The target is an IPT/TIG domain-containing protein. The site in question spans strands and loops, including the stretch from Gly38 to Ser44, a loop running from Arg59 to Ile61, and Glu66, Lys72 and Ser73.

Target sequence: MATPCIKAISPSEGWTTGGATVIIIGDNFFDGLQVIFGTMLVWSELITPHAIRVQTPPRHIPGVVEVTLSYKSKQFCKGTPGRFIYTVKVQAQLF

The binder is an antibody Fv, starting from: VH: EVQLVQSGAEVKKPGSSVKVSCKASGYTYILYLIHWVRQAPGQSLEWIGYIIRVNGDADYNQKFKNRATLTVDNPTNTAYMELSSLRSEDTAFYYCVNLGEDFSYWGQGTLVTVSS VL: DIQLTQSPSTLSASVGDRVTITCRASESLEVYGTQELTWFQQKPGKAPKLLMYAASYLDSGVPSRFSGSGSGTEFTLTISSLQPDDFATYYCQQLRGLRASFGQGTKVEVK

Co-folded model of the target and the binder:
């Protein structure tokens, strides 16, 4: 029985406002697998056993969060979690 | 805006069961997961478990795993917490809550009183 | 599961006092520089209210007399000058792996 694992996240950064589409790339994905950004469960859509599409949740502060997988209380990818970098969008002053 | 509205107070006898409802309203992706927390009068907050609304997957505090059952009814956006084999120590306010790193949305609480 | 221990359990204070509440975690709450600790305020008969998140960030509308600090396993909540509205019970909370735990609470009451 192969364990779900993350190989890549693309893009691996986005705005603190959230709502960006991100693809979780990996192996052994299945329907109902939960994606967690930091401590937040996010909506996700299984595309293939190798790809999950998510929308990033908003976060009030910038910084790095772990991206992990879970199913029925089992945590996956504990040794090699994904990373996502939240940045603050600086609104440029137009001249 | 997010609202969590719970069913009314309950008075139960020892050995019976109670089922508390929590109706969610307001569109947002943060409503995908509902936690349940209880608080006996004058006591600390105690986490019971969570349920994922979209697929019904639940996880429990080990203390409650044999007596608590969390379920959802997606057509009505309603989550349920059932606690069986009630005893006087289960007298508490029961809350449904949506918890995150930088937000919380609490139901109004449901007082469950267990007395003979 | 991560245990949170608060001290003191009860604190008697007067309006104007500086109040400090401590929360200790059984394992580090730091993840990539973020301290994953939340503070709640609760008044009798009401649900808890979010006060601070990420150990040191105030929730919207929370007065600036509240501040938080700490890292790893040791955290503090400070009220710089206690106001009548601040007599309440305070809880720390963590949510790693979607599994919540709460400190036992600190009741701040009138001296």
């Amino acid at each position: 029985m192969a364990t779900p694992c993350i190989k890549a996240i693309s893009p691996s950064e986005g705005w603190t406002t959230g709502g960006a589409t991100v693809i979780i790339i990996g192996d052994n994905f299945f329907d109902g697998l939960q994606v967690i950004f930091g401590t937040m469960l996010v909506w996700s859509e299984l595309i293939t056993p190798h790809a999950i599409r998510v929308q990033t949740p908003p976060r009030h502060i910038p910084g790095v969060v772990e991206v992990t997988l879970s199913y029925k209380s089992k945590q996956f990818c504990k040794g090699t979690p994904g990373r996502f970098i939240y940045t603050v969008k600086v609104q440029a002053q137009l001249f | 805006e997010v609202q969590l509205v719970q069913s009314g107070a309950e008075v139960k006898k020892p050995g019976s069961s109670v089922k508390v409802s929590c109706k969610a309203s307001g569109y947002t992706y943060i409503l995908y997961l509902i936690h349940w927390v209880r608080q006996a009068p004058g006591q600390s907050l105690e986490w019971i478990g969570y349920i994922i609304r979209v697929n019904g997957d639940a996880d429990y505090n080990q203390k409650f795993k044999n007596r608590a059952t969390l379920t959802v009814d997606n057509p009505t956006n309603t989550a349920y917490m059932e606690l069986s084999s009630l005893r006087s120590e289960d007298t508490a306010f029961y809350y449904c809550v949506n918890l995150g790193e930088d937000f919380s949305y609490w139901g109004q609480g449901t007082l469950v009183t267990v007395s003979s | 599961d991560i245990q949170l221990t608060q001290s003191p359990s009860t604190l008697s204070a007067s309006v104007g006092d500086r109040v400090t509440i401590t929360c200790r975690a059984s394992e580090s709450l730091e993840v990539y520089g973020t301290q994953e600790l939340t503070w709640f305020q609760q008044k009798p008969g009401k649900a808890p209210k979010l006060l601070m998140y990420a150990a040191s960030y105030l929730d919207s509308g929370v007065p600036s007399r509240f501040s938080g600090s700490g890292s790893g396993t040791e955290f503090t909540l400070t009220i710089s000058s206690l106001q009548p509205d601040d007599f309440a019970t305070y809880y720390c909370q963590q949510l790693r792996g979607l599994r919540a735990s709460f400190g036992q609470g600190t009741k701040v009451e009138v001296k």

Each chain is numbered sequentially, not by an antibody scheme. Binder residues are marked heavy-chain or light-chain, and unmarked residues are the target's. Every structure and outcome here is a computer prediction, not a lab measurement. Each mutant is built on, and compared with, the best design so far: the baseline.

## Heavy-chain Y32L

Heavy-chain Tyr32, in CDR-H1, has no steady hold on the target. What does Y32L do to the interaction?

It tightens the predicted interaction and becomes the baseline. The leucine rests against Leu41, Val42 and Trp43, a hydrophobic stretch that probably suits it better than a broad aromatic ring.

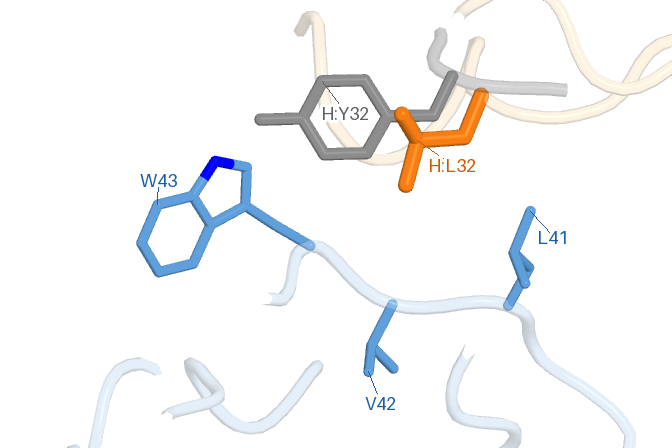
Heavy-chain Y32L beside Leu41, Val42 and Trp43, with the old side chain gray, the new one orange and the target blue. In every panel, a dashed line is a polar contact in that particular model; some don't hold up in repeat predictions, and the text doesn't count them.

## Heavy-chain L32A/D102Y

Heavy-chain Leu32 covers that stretch, while heavy-chain Asp102 in CDR-H3 hydrogen-bonds to His60's backbone and side chain. Is L32A/D102Y likely to harm binding?

Yes, likely very harmful. No reliable binding pose emerges. Losing either the hydrophobic contact or the hydrogen bonds could be responsible.

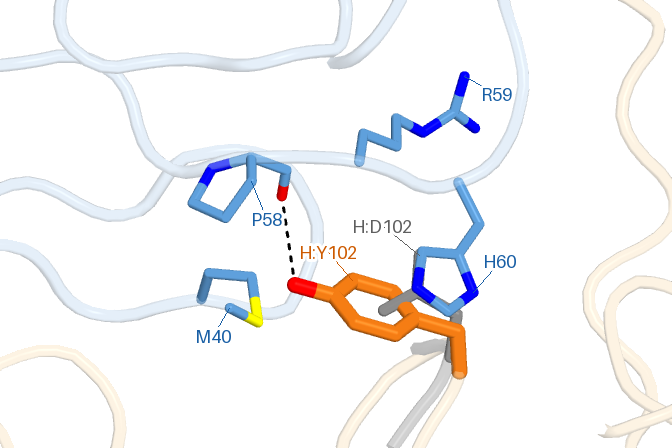
Heavy-chain D102Y with Met40, Pro58, Arg59 and His60.

## Heavy-chain L31F/R53L

Neither heavy-chain Leu31 in CDR-H1 nor heavy-chain Arg53 in CDR-H2 consistently touches the target. Does L31F/R53L bind less or more avidly?

More avidly, the prediction says, and both replacements join the baseline. Neither new residue makes steady contact, so the contacts leave this gain unexplained.

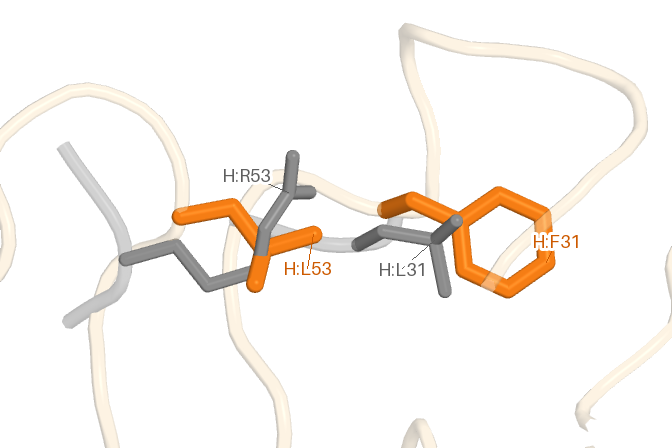
Heavy-chain L31F/R53L, with no target residue near enough to draw.

## Heavy-chain L32A, light-chain E36S/D59Q

Heavy-chain Leu32 lies against Leu41 and Val42, light-chain Glu36 in CDR-L1 touches Thr39, and light-chain Asp59 has no steady partner. Would ordering this mutant give a better binder?

No, the predicted binder is much worse. None of the new residues holds the target, and heavy-chain Leu33 loses Leu41 too. Shortening two contacting side chains is the likely cause, though their shares are unknown.

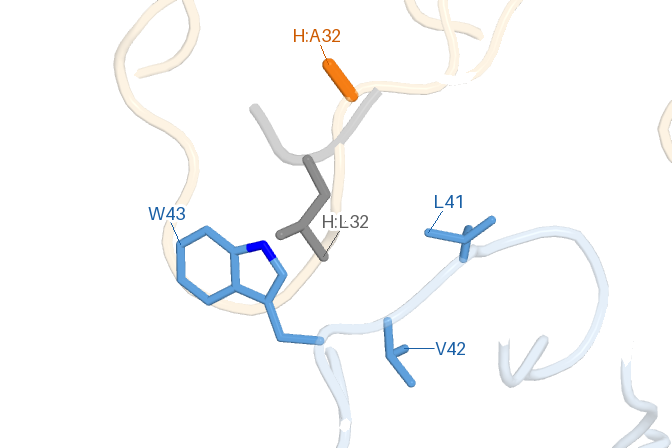
Heavy-chain L32A with Leu41, Val42 and Trp43.

## Heavy-chain Y29V, light-chain L98Q

Heavy-chain Tyr29 sits against Pro58, and light-chain Leu98 in CDR-L3 against Ile36 and Leu41. What does this pair of replacements do to the interaction?

It loosens the modelled interaction sharply. The valine makes no steady contact, and the glutamine hydrogen-bonds to Thr39's backbone instead. That bond apparently cannot repay the lost hydrophobic packing.

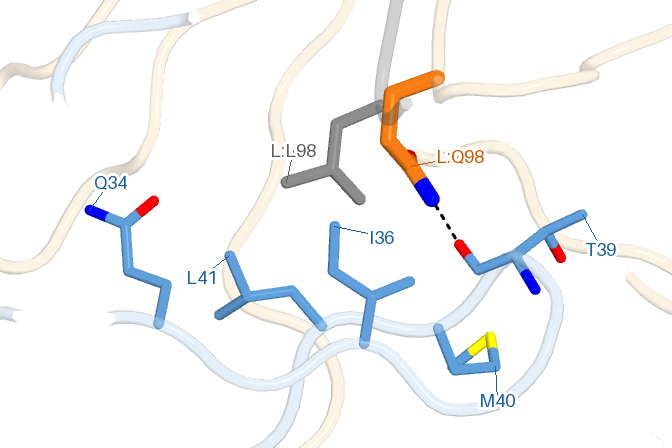
Light-chain L98Q with Gln34, Ile36, Thr39, Met40 and Leu41.

## Heavy-chain V54K/G100S, light-chain E36R

Heavy-chain Val54 and heavy-chain Gly100 lack steady contacts, while light-chain Glu36 touches Thr39. Is this mutant likely to harm binding?

No, it is likely beneficial, and all three replacements enter the baseline. The lysine hydrogen-bonds to Ser44's backbone, and the serine meets Met40. The arginine keeps Thr39 and forms a salt bridge with Glu66, though it also approaches the like-charged Arg59. Any of the new contacts could contribute to the gain.

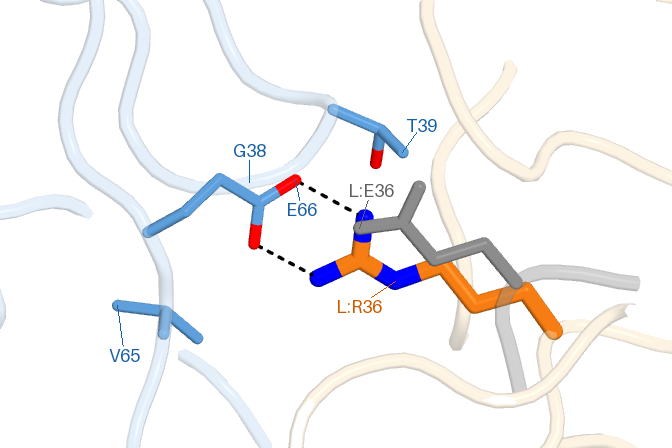
Light-chain E36R with Gly38, Thr39, Val65 and Glu66.

## Light-chain L95V

Light-chain Leu95, in CDR-L3, leans on Thr39. Does L95V bind less or more avidly?

It is predicted to bind less avidly. Valine only grazes Thr39, and light-chain Leu98 loses a contact with Gln75. One carbon shorter, the side chain seems to lack the reach.

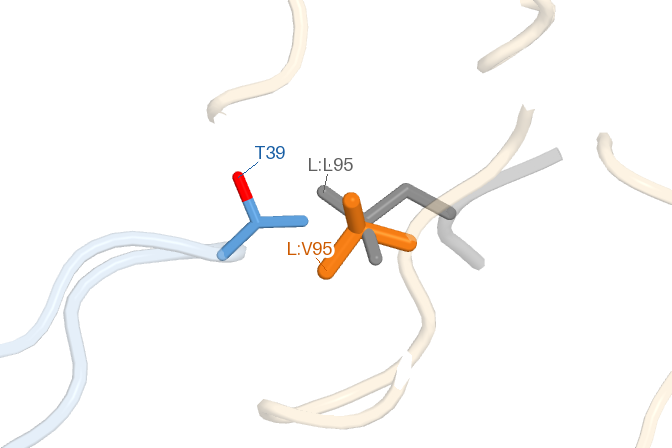
Light-chain L95V beside Thr39.

## Light-chain Y53L

Light-chain Tyr53, a framework residue, lies against His60 and Ile61. Would ordering Y53L give a better binder?

No, a worse one is expected. Leucine keeps Ile61 but misses His60, and light-chain Thr34 loses its hydrogen bond to Arg59. Heavy-chain Glu101 gains bonds to Thr39, yet the broad ring spanning both loop residues appears to be worth more.

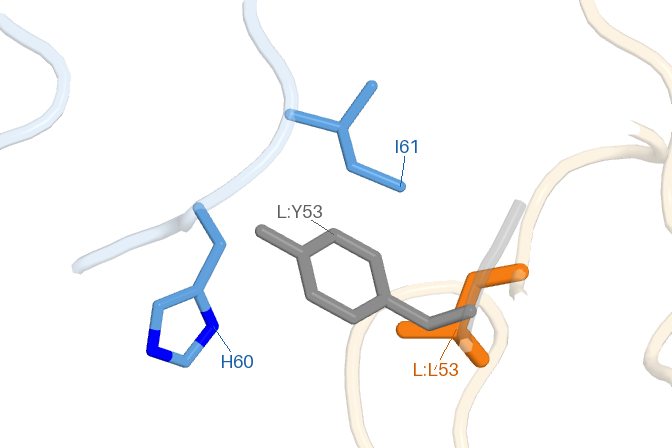
Light-chain Y53L beside His60 and Ile61.

## Heavy-chain Y50L/F103G

Heavy-chain Tyr50 brushes Ser73, and heavy-chain Phe103 in CDR-H3 presses on Met40. What does Y50L/F103G do to the interaction?

It greatly weakens the predicted interaction. Neither new residue holds the target. Stripping the ring from Met40 is a plausible cause, though glycine may also slacken the loop, and the leucine may share the blame.

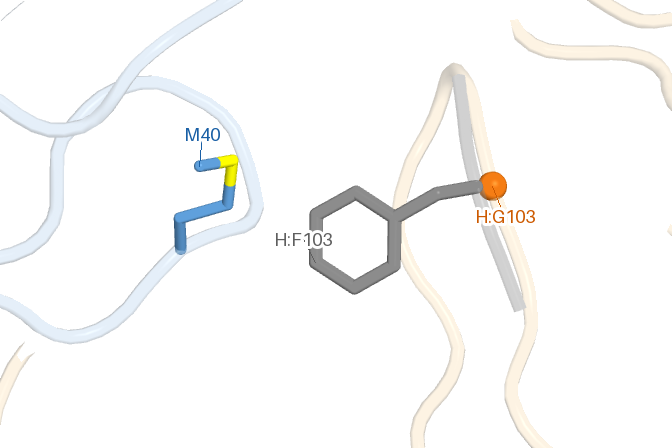
Heavy-chain F103G beside Met40.

## Heavy-chain L32F/L33V

Heavy-chain Leu32 and heavy-chain Leu33 both pack against Leu41, and the former also reaches Val42. Is L32F/L33V likely to harm binding?

Yes, likely severely. Both new side chains merely skim Leu41. They are still hydrophobic, which suggests that shape matters here too.

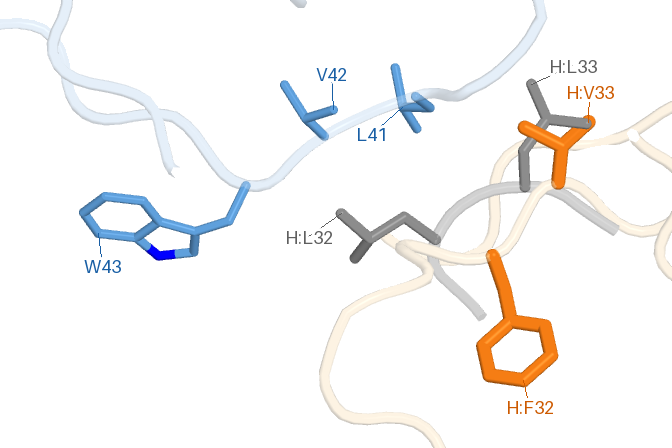
Heavy-chain L32F/L33V with Leu41, Val42 and Trp43.

## Heavy-chain L32I

Heavy-chain Leu32 contacts Leu41 and Val42. With its isomer there, does L32I bind less or more avidly?

Less avidly, by prediction. Isoleucine keeps both partners, so lost contacts cannot explain it. Branching closer to the backbone may make for a poorer fit.

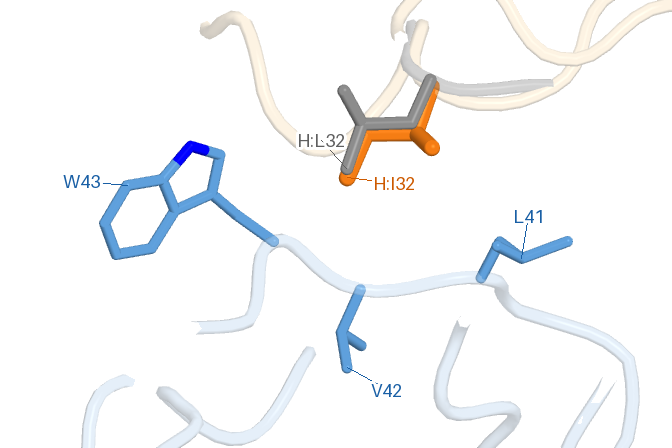
Heavy-chain L32I with Leu41, Val42 and Trp43.

## Heavy-chain Y29F/F103G, light-chain L98D

Heavy-chain Tyr29 now grazes Leu41 and Trp43, heavy-chain Phe103 covers Met40, and light-chain Leu98 touches Ile36, Thr39 and Gln75. Would ordering this mutant give a better binder?

No, it is predicted to be far worse, with no dependable pose. Removing a ring from Met40 and placing a charge near Ile36 could both hurt, but no replacement can be singled out.

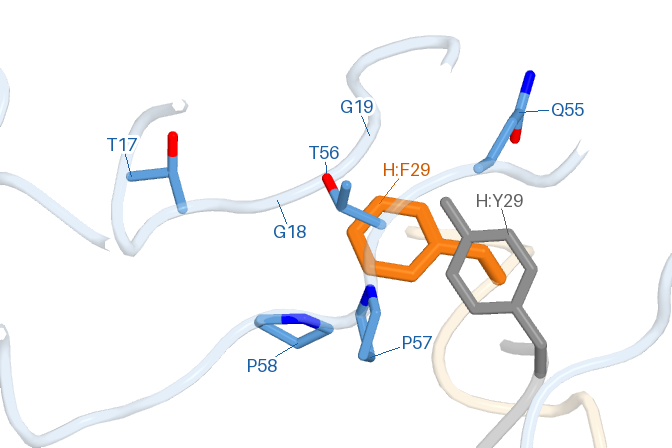
Heavy-chain Y29F with Thr17 to Gly19 and Gln55 to Pro58.

## Heavy-chain D59S, light-chain R36A

Heavy-chain Asp59 rests on Ser73, while light-chain Arg36 touches Thr39 and pairs with Glu66 near Arg59. What does this mutant do to the interaction?

It loosens the computed interaction considerably. The serine scarcely reaches Ser73, the alanine holds nothing, and light-chain Thr34 loses Arg59 and Ile61. Relieving the like-charge approach apparently does not offset these losses.

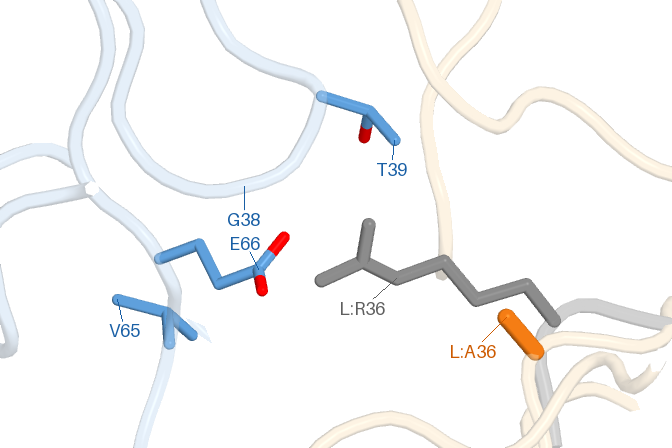
Light-chain R36A with Gly38, Thr39, Val65 and Glu66.

## Light-chain Y57K

Light-chain Tyr57, in CDR-L2, lightly touches Ile61. Is Y57K likely to harm binding?

No, it is likely neutral, and the baseline stays. Lysine makes no steady contact. Light-chain Thr34 loses its bond to Arg59, while heavy-chain Asp102 picks up Ile61. The tyrosine probably contributes little.

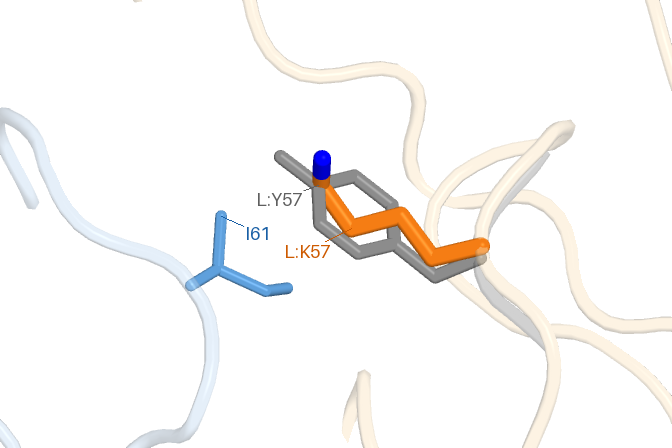
Light-chain Y57K beside Ile61.

## Heavy-chain L99H, light-chain R36Y

Heavy-chain Leu99 grazes Thr39, and light-chain Arg36 contacts both Thr39 and Glu66. Does this mutant bind less or more avidly?

Less avidly in the model. The tyrosine keeps Thr39 but cannot form the salt bridge, the histidine has no steady partner, and several heavy-chain contacts slip. The missing charge pair may matter, although the histidine could too.

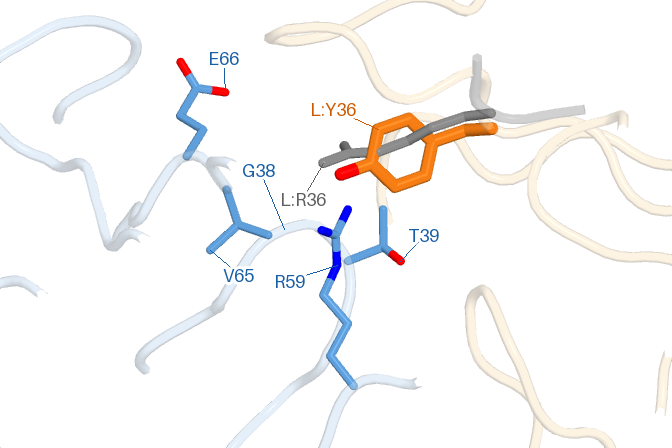
Light-chain R36Y with Gly38, Thr39, Arg59, Val65 and Glu66.

## Heavy-chain E101F

Heavy-chain Glu101, in CDR-H3, forms a salt bridge with Arg59, touches Ile61 and hydrogen-bonds through its backbone to Thr39. Would ordering E101F give a better binder?

No, the prediction is far worse. Of those contacts, phenylalanine keeps only packing against Arg59, and heavy-chain Asp102 loses its bond to the His60 side chain. Arg59 seems to need an acidic partner here.

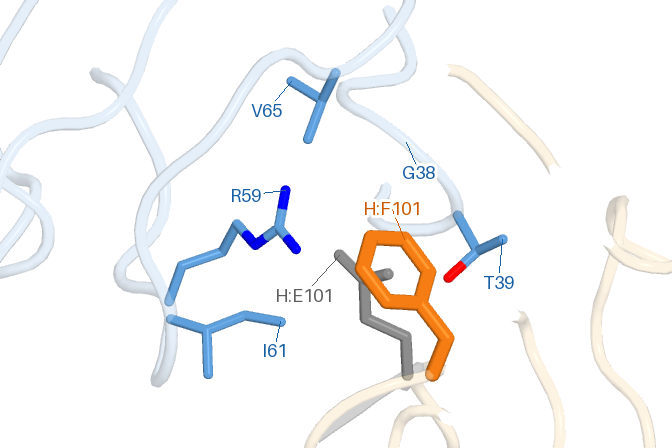
Heavy-chain E101F with Gly38, Thr39, Arg59, Ile61 and Val65.

## What the target wants

The best design carries heavy-chain L31F/Y32L/R53L/V54K/G100S and light-chain E36R. It is predicted to bind far better than the starting antibody, with a confidently modelled interface.

Its sequence is: VH: EVQLVQSGAEVKKPGSSVKVSCKASGYTYIFLLIHWVRQAPGQSLEWIGYIILKNGDADYNQKFKNRATLTVDNPTNTAYMELSSLRSEDTAFYYCVNLSEDFSYWGQGTLVTVSS VL: DIQLTQSPSTLSASVGDRVTITCRASESLEVYGTQRLTWFQQKPGKAPKLLMYAASYLDSGVPSRFSGSGSGTEFTLTISSLQPDDFATYYCQQLRGLRASFGQGTKVEVK

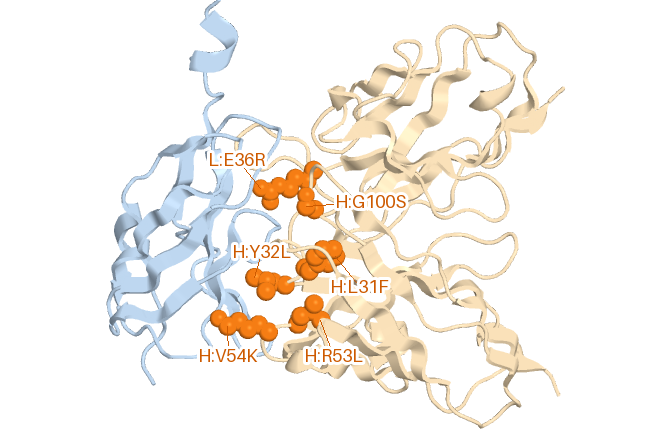
The whole final complex, with the target pale blue, the binder pale orange and side chains that differ from the start as orange spheres.

The predictions favor well-fitted hydrophobic side chains along Thr39 to Val42. Single replacements support leucine at heavy-chain 32, over tyrosine or isoleucine, and at light-chain 95, over valine. Combined mutants also point to keeping heavy-chain Leu33 on Leu41, heavy-chain Phe103 on Met40 and light-chain Leu98 on Ile36.

Around Arg59 to Ile61, they favor an acid at heavy-chain 101 and an aromatic ring at light-chain 53. Less directly, they support heavy-chain Asp102 for His60, light-chain Arg36 for Glu66 and heavy-chain Lys54 for the Ser44 backbone. Light-chain 57 tolerates lysine. What they discourage is shortening side chains that pack, making hydrophobic contacts polar, and giving up a salt bridge for bulk.